Nanobody mutations at a helical site on a GNAT family protein

The site on this GNAT family protein from Bacillales poses a problem of mixed chemistry. Its helices and chain ends place nonpolar side chains beside amide, imidazole and backbone groups, so a binder must cover greasy surface without leaving polar atoms short of partners. The binder here is a 114-residue nanobody. All structures and changes in binding come from computation, not from experiment.

Target: MILLKDISKKDIMVINGWRNDFELIHLLVAPFRYINLETDEAWFDQYMRNKSSQVRCGIWLKDQEKLIGVVNLINIDNVSRNAEFSIMIGDQDYHNKGIGTLATQLILNHAFVHLNLHRIHLTVLDYNFPAIRLYEKVGFQKEGVLREAIFKDGEYRNVIQFSILKKDFLKGI

Starting nanobody: DVQLQESGGGLVQAGGSLRLSCAASGSLSSFDFVGWWRQAPGKEREFVARIDSRGGTYLADSVKGRFTISIDSAENTLALQMNRLKPEDTAVYYCFALGYHLYWGQGTQVTVSS

Here is the predicted structure of the unmutated complex.
Amino acid sequence: MILLKDISKKDIMVINGWRNDFELIHLLVAPFRYINLETDEAWFDQYMRNKSSQVRCGIWLKDQEKLIGVVNLINIDNVSRNAEFSIMIGDQDYHNKGIGTLATQLILNHAFVHLNLHRIHLTVLDYNFPAIRLYEKVGFQKEGVLREAIFKDGEYRNVIQFSILKKDFLKGI
Amino acid sequence: DVQLQESGGGLVQAGGSLRLSCAASGSLSSFDFVGWWRQAPGKEREFVARIDSRGGTYLADSVKGRFTISIDSAENTLALQMNRLKPEDTAVYYCFALGYHLYWGQGTQVTVSS
Repeated sequence: MILLKDISKKDIMVINGWRNDFELIHLLVAPFRYINLETDEAWFDQYMRNKSSQVRCGIWLKDQEKLIGVVNLINIDNVSRNAEFSIMIGDQDYHNKGIGTLATQLILNHAFVHLNLHRIHLTVLDYNFPAIRLYEKVGFQKEGVLREAIFKDGEYRNVIQFSILKKDFLKGI
Repeated sequence: DVQLQESGGGLVQAGGSLRLSCAASGSLSSFDFVGWWRQAPGKEREFVARIDSRGGTYLADSVKGRFTISIDSAENTLALQMNRLKPEDTAVYYCFALGYHLYWGQGTQVTVSS
């Protein structure tokens, strides 16, 4: 059983550890950087001042009270009613166990039902096959390929654009 | 922590009817959606029917006109009335409830013989 909770300052040390984990970041669009804790603490202070345009949740194992990932809606557009989705399961012991799918379904229900958003989009590296399978299973639809859009670990990589509309999500639940 | 328990599955002849029930340990009316999915052997789980928090009902095209979904608020149970059953309705039927959490039941087998 998992819970989503707004991230708090106490979570930042764990999240910072994940952002410095090359094997994890290799799967994500963001470039790998050495990032000290103070940088992420400063980011959190800014997040606290600018919450209206984003939702950032920790993914928690209920029974263990353990933070294992993050799932986000960012750049919420109040006119066009859309946002960008991202997810990171930071604890590798919980990869490929359906947690990503469940967390994605929960945040999308929040987006479409609680926040009345219309469209959620994401980008994913073309070699991140587990994430691509997850997004297709949940009902995301491929919109295109951004050719060699990201320099990642010494190579230029394609990025795939996906989106899901409220009606698509409702069909899949 | 909400527990969902399905009942009412079984073997039925084509053209027959079954009524599935889902008992919940917490209030079903508190969820954004409650409903049913099914999974036939060798196939992906597929949507059957749901009720939203305003009482709106939604059914898959394949079951419209044959299945009815309802909530008994007094008994706190979700029901799926399945009429004019076909062999292709054979599946394990799962109850679900979605809100701040997503809960699934353990499933009940429905088998429709020709």

Residues are numbered sequentially along each chain, not by an antibody scheme. Every mutation is in the nanobody, and each mutant is compared with the template, the best design up to that point.

1. Gly99→Pro alters a CDR3 residue whose backbone hydrogen-bonds to the target's Asn109. The mutation is predicted to be harmful. No reliable binding mode emerges, possibly because proline restricts the loop and has no backbone NH to donate.

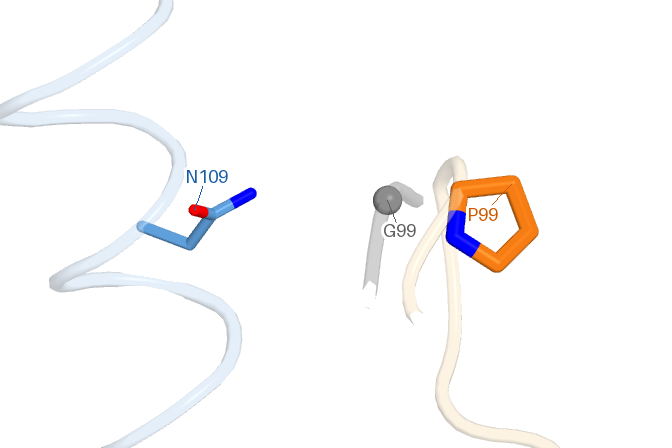
Gly99→Pro beside the target's Asn109, with the old side chain gray, the new one orange and target residues blue. These views use one predicted model apiece and draw its polar contacts as dashes; the description keeps to bonds found in a majority of the models.

2. Asp32→Asn changes a CDR1 residue that hydrogen-bonds to the target's Asn109 and His114 and rests against Val113. The mutant ranks lower and cannot be placed with confidence. Asparagine is about the same size, so the loss of the charged, hydrogen-bond-accepting carboxylate is a likely cause.

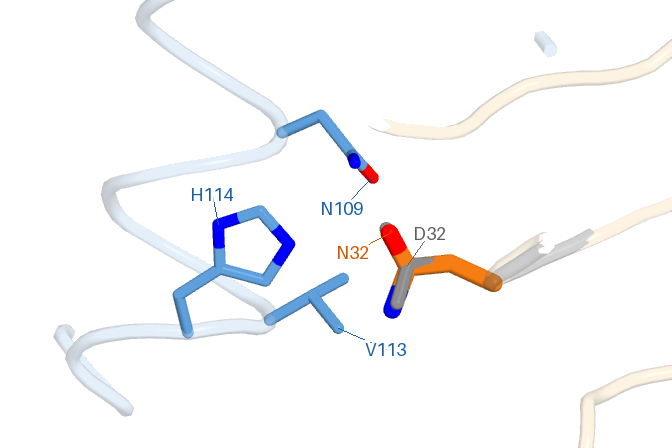
Asp32→Asn laid onto the earlier design's pose, near the target's Asn109, Val113 and His114.

3. Arg50→Lys replaces a CDR2 residue that touches the target's Leu170 and Ile173 and hydrogen-bonds to the Leu170 backbone. This is predicted to be helpful, and the mutant becomes the template. Lysine bonds to the target backbone at both Leu170 and Gly172 and still touches Ile173; its compact ammonium group may fit among these carbonyls better than a broad guanidinium. Elsewhere, the nanobody's Glu44 gains a salt bridge to target Lys137, Phe47 reaches target Gly172 and Leu98 reaches target Leu106, while its Trp37 and His101 lose contact with target Gly172 and Leu3, respectively.

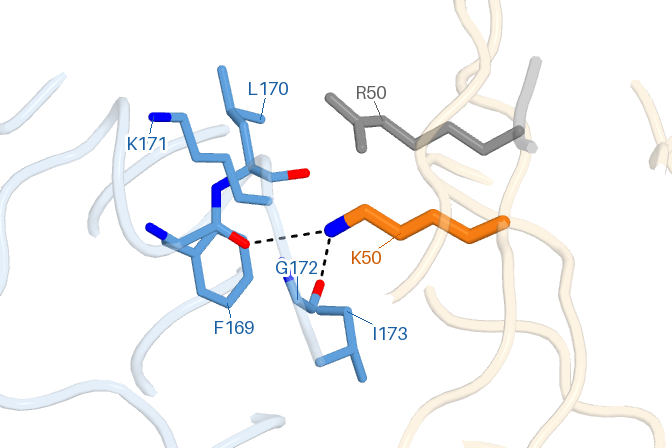
Arg50→Lys beside the target's Phe169 through Ile173.

4. Asp32→Asn is now made on the Lys50 template, where the aspartate still engages the target's Asn109, His114 and Val113. The mutant ranks far lower. Its placement is again uncertain, suggesting that the gain in CDR2 does not make the carboxylate dispensable.

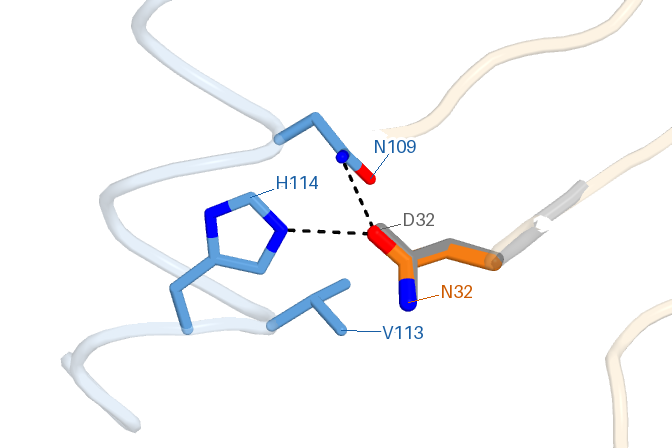
Asp32→Asn near the target's Asn109, Val113 and His114.

5. Asp32→Ile puts a branched hydrocarbon in place of the same partner of target Asn109, His114 and Val113. The prediction is that this is very harmful, and it gives no dependable complex. Isoleucine could suit the valine, but its side chain cannot hydrogen-bond to either polar residue.

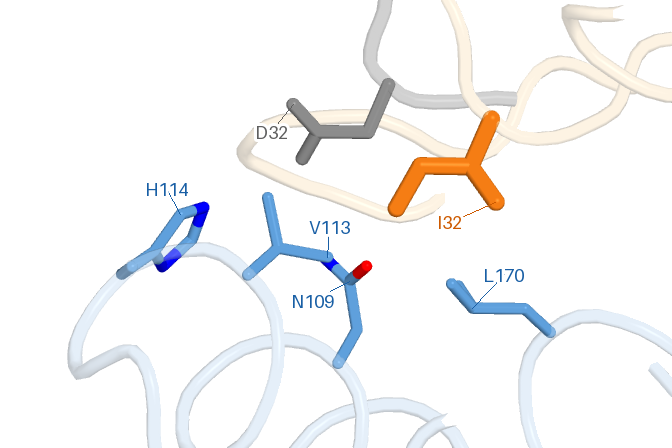
Asp32→Ile near the target's Asn109, Val113, His114 and Leu170.

6. Phe33→Ile exchanges the CDR1 ring that lies against the target's Val113 and Leu170. The mutant falls far lower in the ranking, with no well-defined orientation. Hydrophobicity alone seems insufficient, and the ring's reach and flat face may be needed to span these residues.

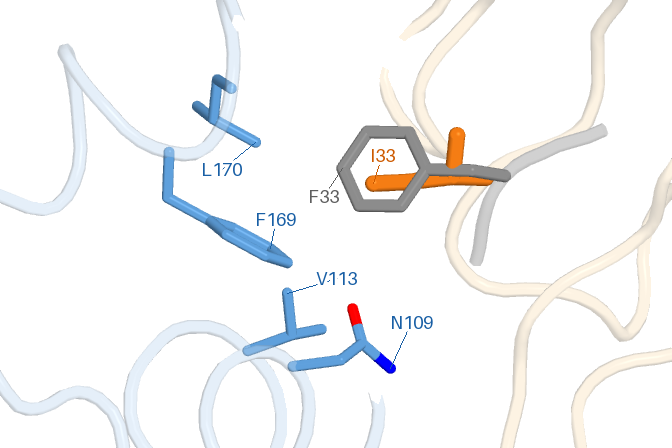
Phe33→Ile near the target's Asn109, Val113, Phe169 and Leu170.

7. Gly99→Leu adds a bulky side chain where the backbone bonds to the target's Asn109. The mutant ranks lower. That bond survives, but the nanobody's Lys50, Leu98 and Trp104 lose their packing against target Ile173, Leu106 and Met1, respectively. The added bulk may shift the nanobody on the site.

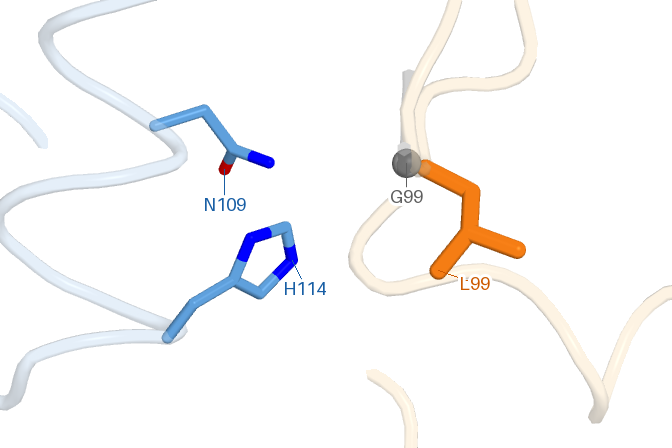
Gly99→Leu near the target's Asn109 and His114.

8. Leu98→Tyr enlarges a CDR3 residue nestled against the target's Leu106, Asn109 and Ile173. This is predicted to be strongly harmful. The modelled complex is too uncertain to read, though a long, rigid phenol may simply not fit the space leucine occupies.

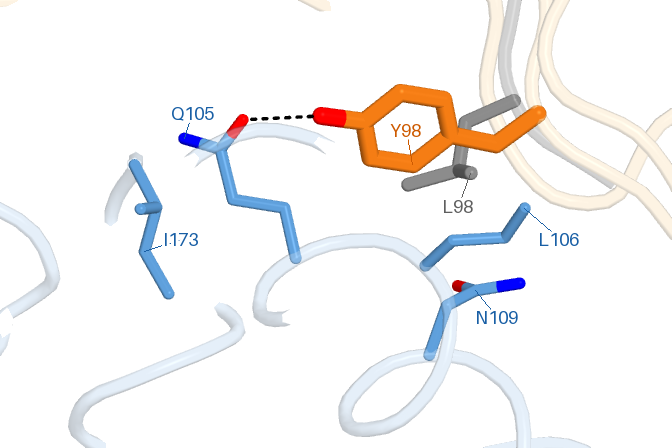
Leu98→Tyr among the target's Gln105, Leu106, Asn109 and Ile173.

9. Gly99→Ala adds a methyl group to the backbone partner of target Asn109. The mutation is predicted to be harmless but brings no gain, so glycine stays. The hydrogen bond persists, although the nanobody's Leu98 slips off target Leu106. Taken with proline and leucine, this suggests room for only a small residue.

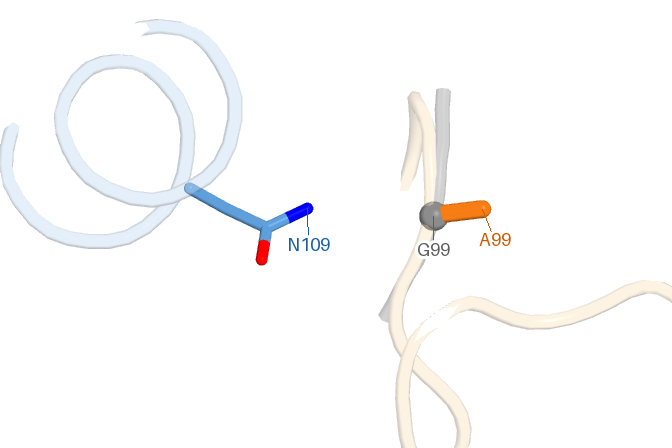
Gly99→Ala beside the target's Asn109.

10. Asp32→Leu swaps the carboxylate facing target Asn109, His114 and Val113 for a nonpolar group of similar shape. The mutant ranks far lower and finds no convincing fit. As with asparagine, resembling aspartate in outline appears not to replace its chemistry.

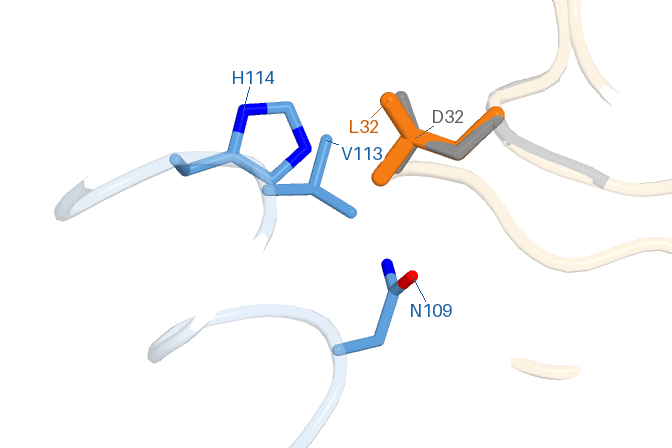
Asp32→Leu superimposed on the earlier design's pose, with the target's Asn109, Val113 and His114.

11. Phe33→Arg introduces a charged chain where the ring covers the target's Val113 and Leu170. A very harmful effect is predicted, and the binding mode is unresolved. Arginine has length but, like isoleucine, no aromatic ring, and its charge is probably ill suited to this greasy patch.

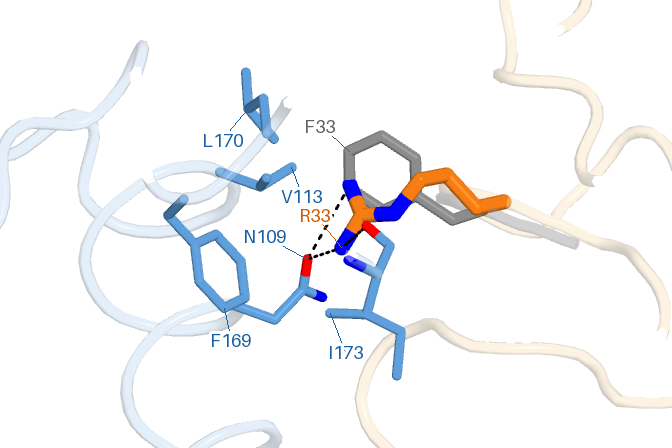
Phe33→Arg near the target's Asn109, Val113, Phe169, Leu170 and Ile173.

12. Leu102→Phe changes a CDR3 residue that touches the target's own Leu102. The mutant ranks higher and is adopted as the template. The ring keeps that contact and extends to target Gln105, Leu106 and Ile173, apparently bridging the helix and the C-terminus. This seems to outweigh the contacts lost between nanobody Leu98 and target Leu106, and between nanobody Tyr103 and target Met1.

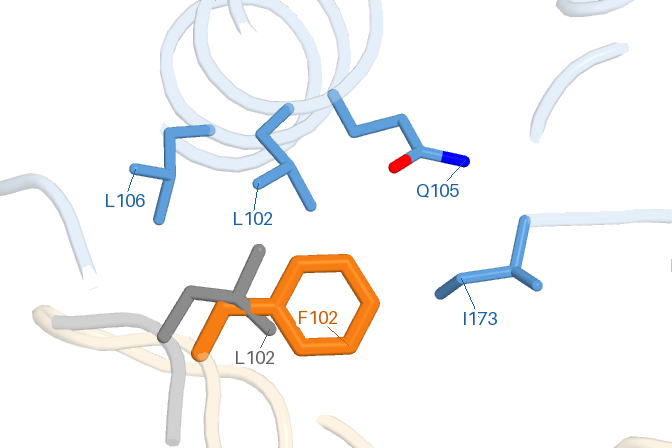
Leu102→Phe against the target's Leu102, Gln105, Leu106 and Ile173.

13. Asp32→Ser shortens the side chain that bonds to the target's Asn109 and His114 and, in this template, lies against both Val113 and His114. It is predicted to be highly harmful, leaving the nanobody's position in doubt. A short, neutral hydroxyl probably cannot reproduce the carboxylate's bonds.

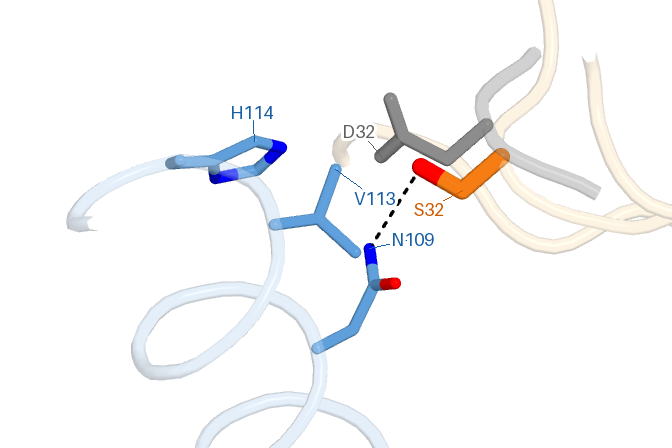
Asp32→Ser near the target's Asn109, Val113 and His114.

14. Tyr100→Val trims a CDR3 residue that, in this template, only grazes the target's Leu4 and Leu106. The change is predicted to be helpful and is carried forward. Valine merely brushes target Leu106, and the nanobody's Asp32 loses its packing against target His114 while keeping the hydrogen bond. These contacts do not explain the gain.

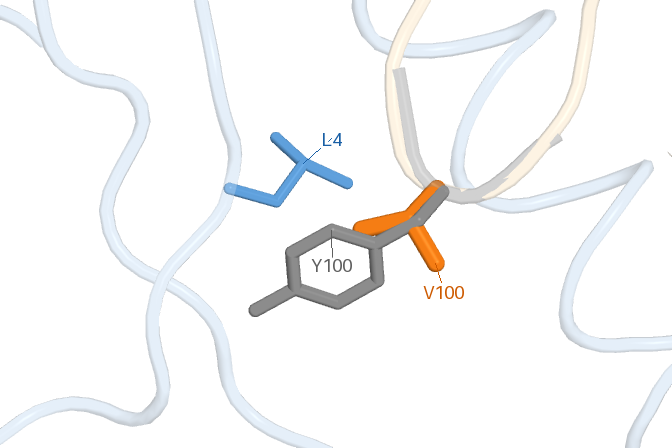
Tyr100→Val near the target's Leu4.

15. Asp32→Glu lengthens the acid that bonds to the target's Asn109 and His114 and touches Val113. The mutant ranks far lower. Yet glutamate keeps these contacts, and the nanobody's Phe33 and Leu98 gain target Ile173 and Leu106, respectively, while its Phe47 loses target Lys171. The contacts give no clear cause, but the extra methylene may strain the fit, implying that both charge and length matter here.

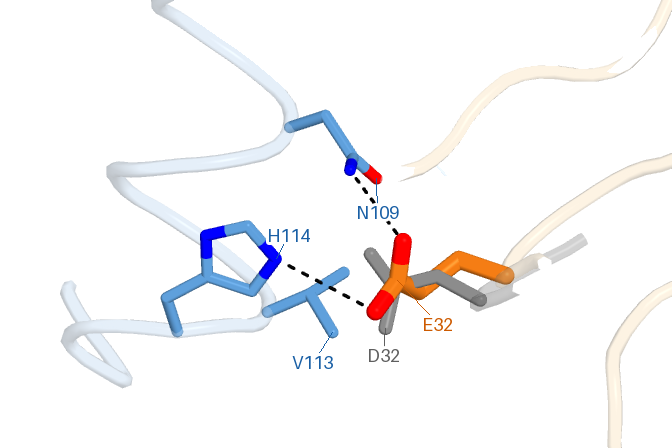
Asp32→Glu beside the target's Asn109, Val113 and His114.

16. Tyr58→Asp replaces a CDR2 ring that leans on the target's Leu170. The predicted effect is severely harmful. Aspartate hardly reaches target Leu170 or Lys171, and the nanobody's Lys50 loses its bonds to the target backbone at Phe169 and Gly172, although Phe33 gains target Ile173. The ring may both cover the leucine and hold the target's tail in position for Lys50.

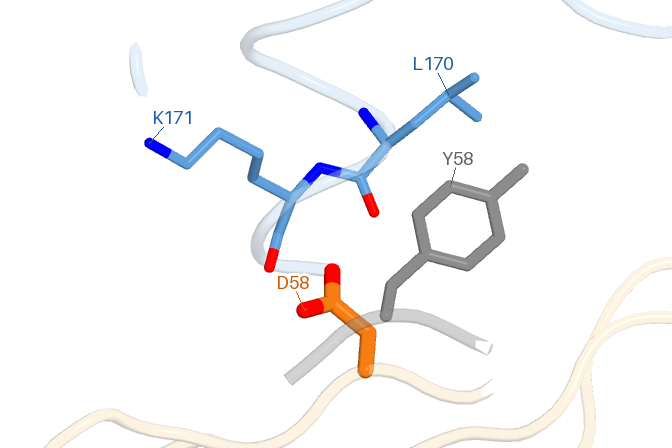
Tyr58→Asp near the target's Leu170 and Lys171.

17. Gly56→Asn alters a CDR2 position with no lasting target contact. The mutant ranks about level with the template, which is retained. Asparagine also finds no steady partner, consistent with a position outside the interface.

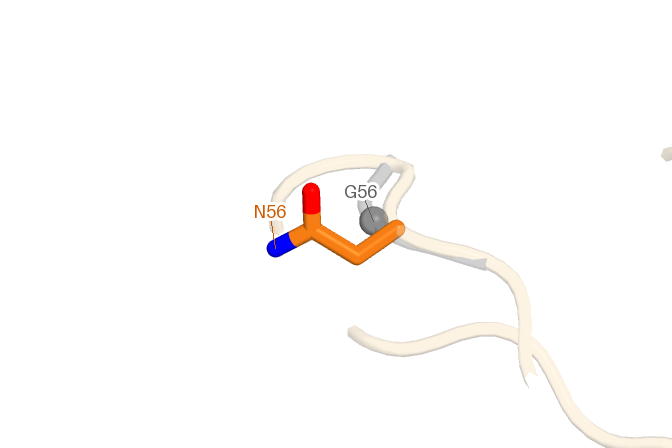
Gly56→Asn, with no target residue close enough to be drawn.

18. Tyr58→Arg substitutes a long cationic chain for the ring against target Leu170. The mutant ranks far lower. Arginine turns to target Lys171, touching it and bonding to its backbone. The nanobody's Phe47 loses target Lys171 and Gly172, Lys50 trades its backbone bond at target Phe169 for one at Ile173, and Phe33 gains target Ile173. As with aspartate, removing the ring appears to disturb the grip on the tail, and new hydrogen bonds do not compensate.

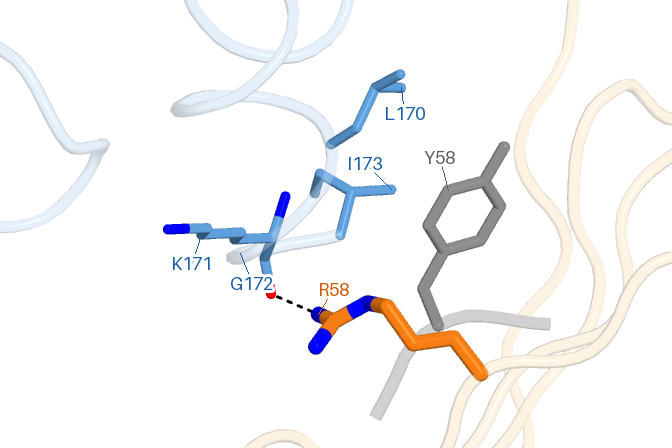
Tyr58→Arg beside the target's Leu170, Lys171, Gly172 and Ile173.

The best design combines Arg50→Lys, Leu102→Phe and Tyr100→Val. It ranks far higher than the starting nanobody in predicted binding, and its modelled interface is of moderate confidence.

Final nanobody: DVQLQESGGGLVQAGGSLRLSCAASGSLSSFDFVGWWRQAPGKEREFVAKIDSRGGTYLADSVKGRFTISIDSAENTLALQMNRLKPEDTAVYYCFALGVHFYWGQGTQVTVSS

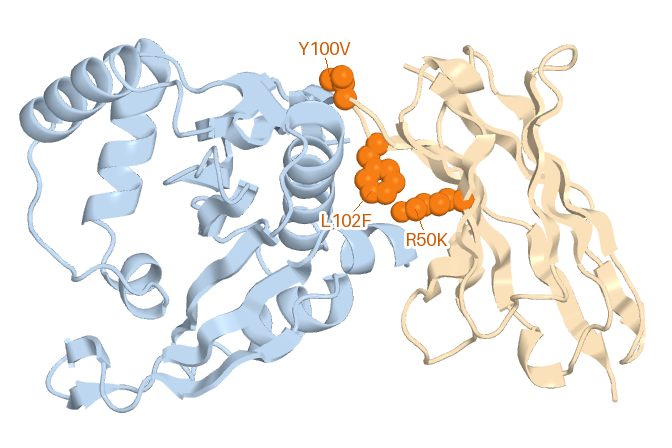
The final complex, with the target pale blue, the nanobody pale orange and side chains that differ from the start as orange spheres.

The predictions favor a binder that holds both the target's helical face and its C-terminal tail. On the helical face, they favor aspartate at nanobody position 32 for target Asn109 and His114, and glycine or alanine at 99 with its backbone bonded to Asn109. Nonpolar side chains link the two regions: phenylalanine at 33 over target Val113 and Leu170, leucine at 98 against Asn109 and Ile173, and phenylalanine at 102 between Leu106 and Ile173. At the tail, lysine at 50 bonds to the exposed backbone and tyrosine at 58 covers target Leu170. The nanobody's Phe47 and Phe96 also meet the tail, and its Asp1 and Glu44 form salt bridges with target Lys62 and Lys137, but these positions remain untested.

At the margins, valine is preferred to tyrosine at 100, and position 56 tolerates asparagine. The predictions argue against any of the tested replacements for Asp32, even glutamate or asparagine, against giving up the rings at 33 and 58, against tyrosine at 98, and against proline or bulk at 99.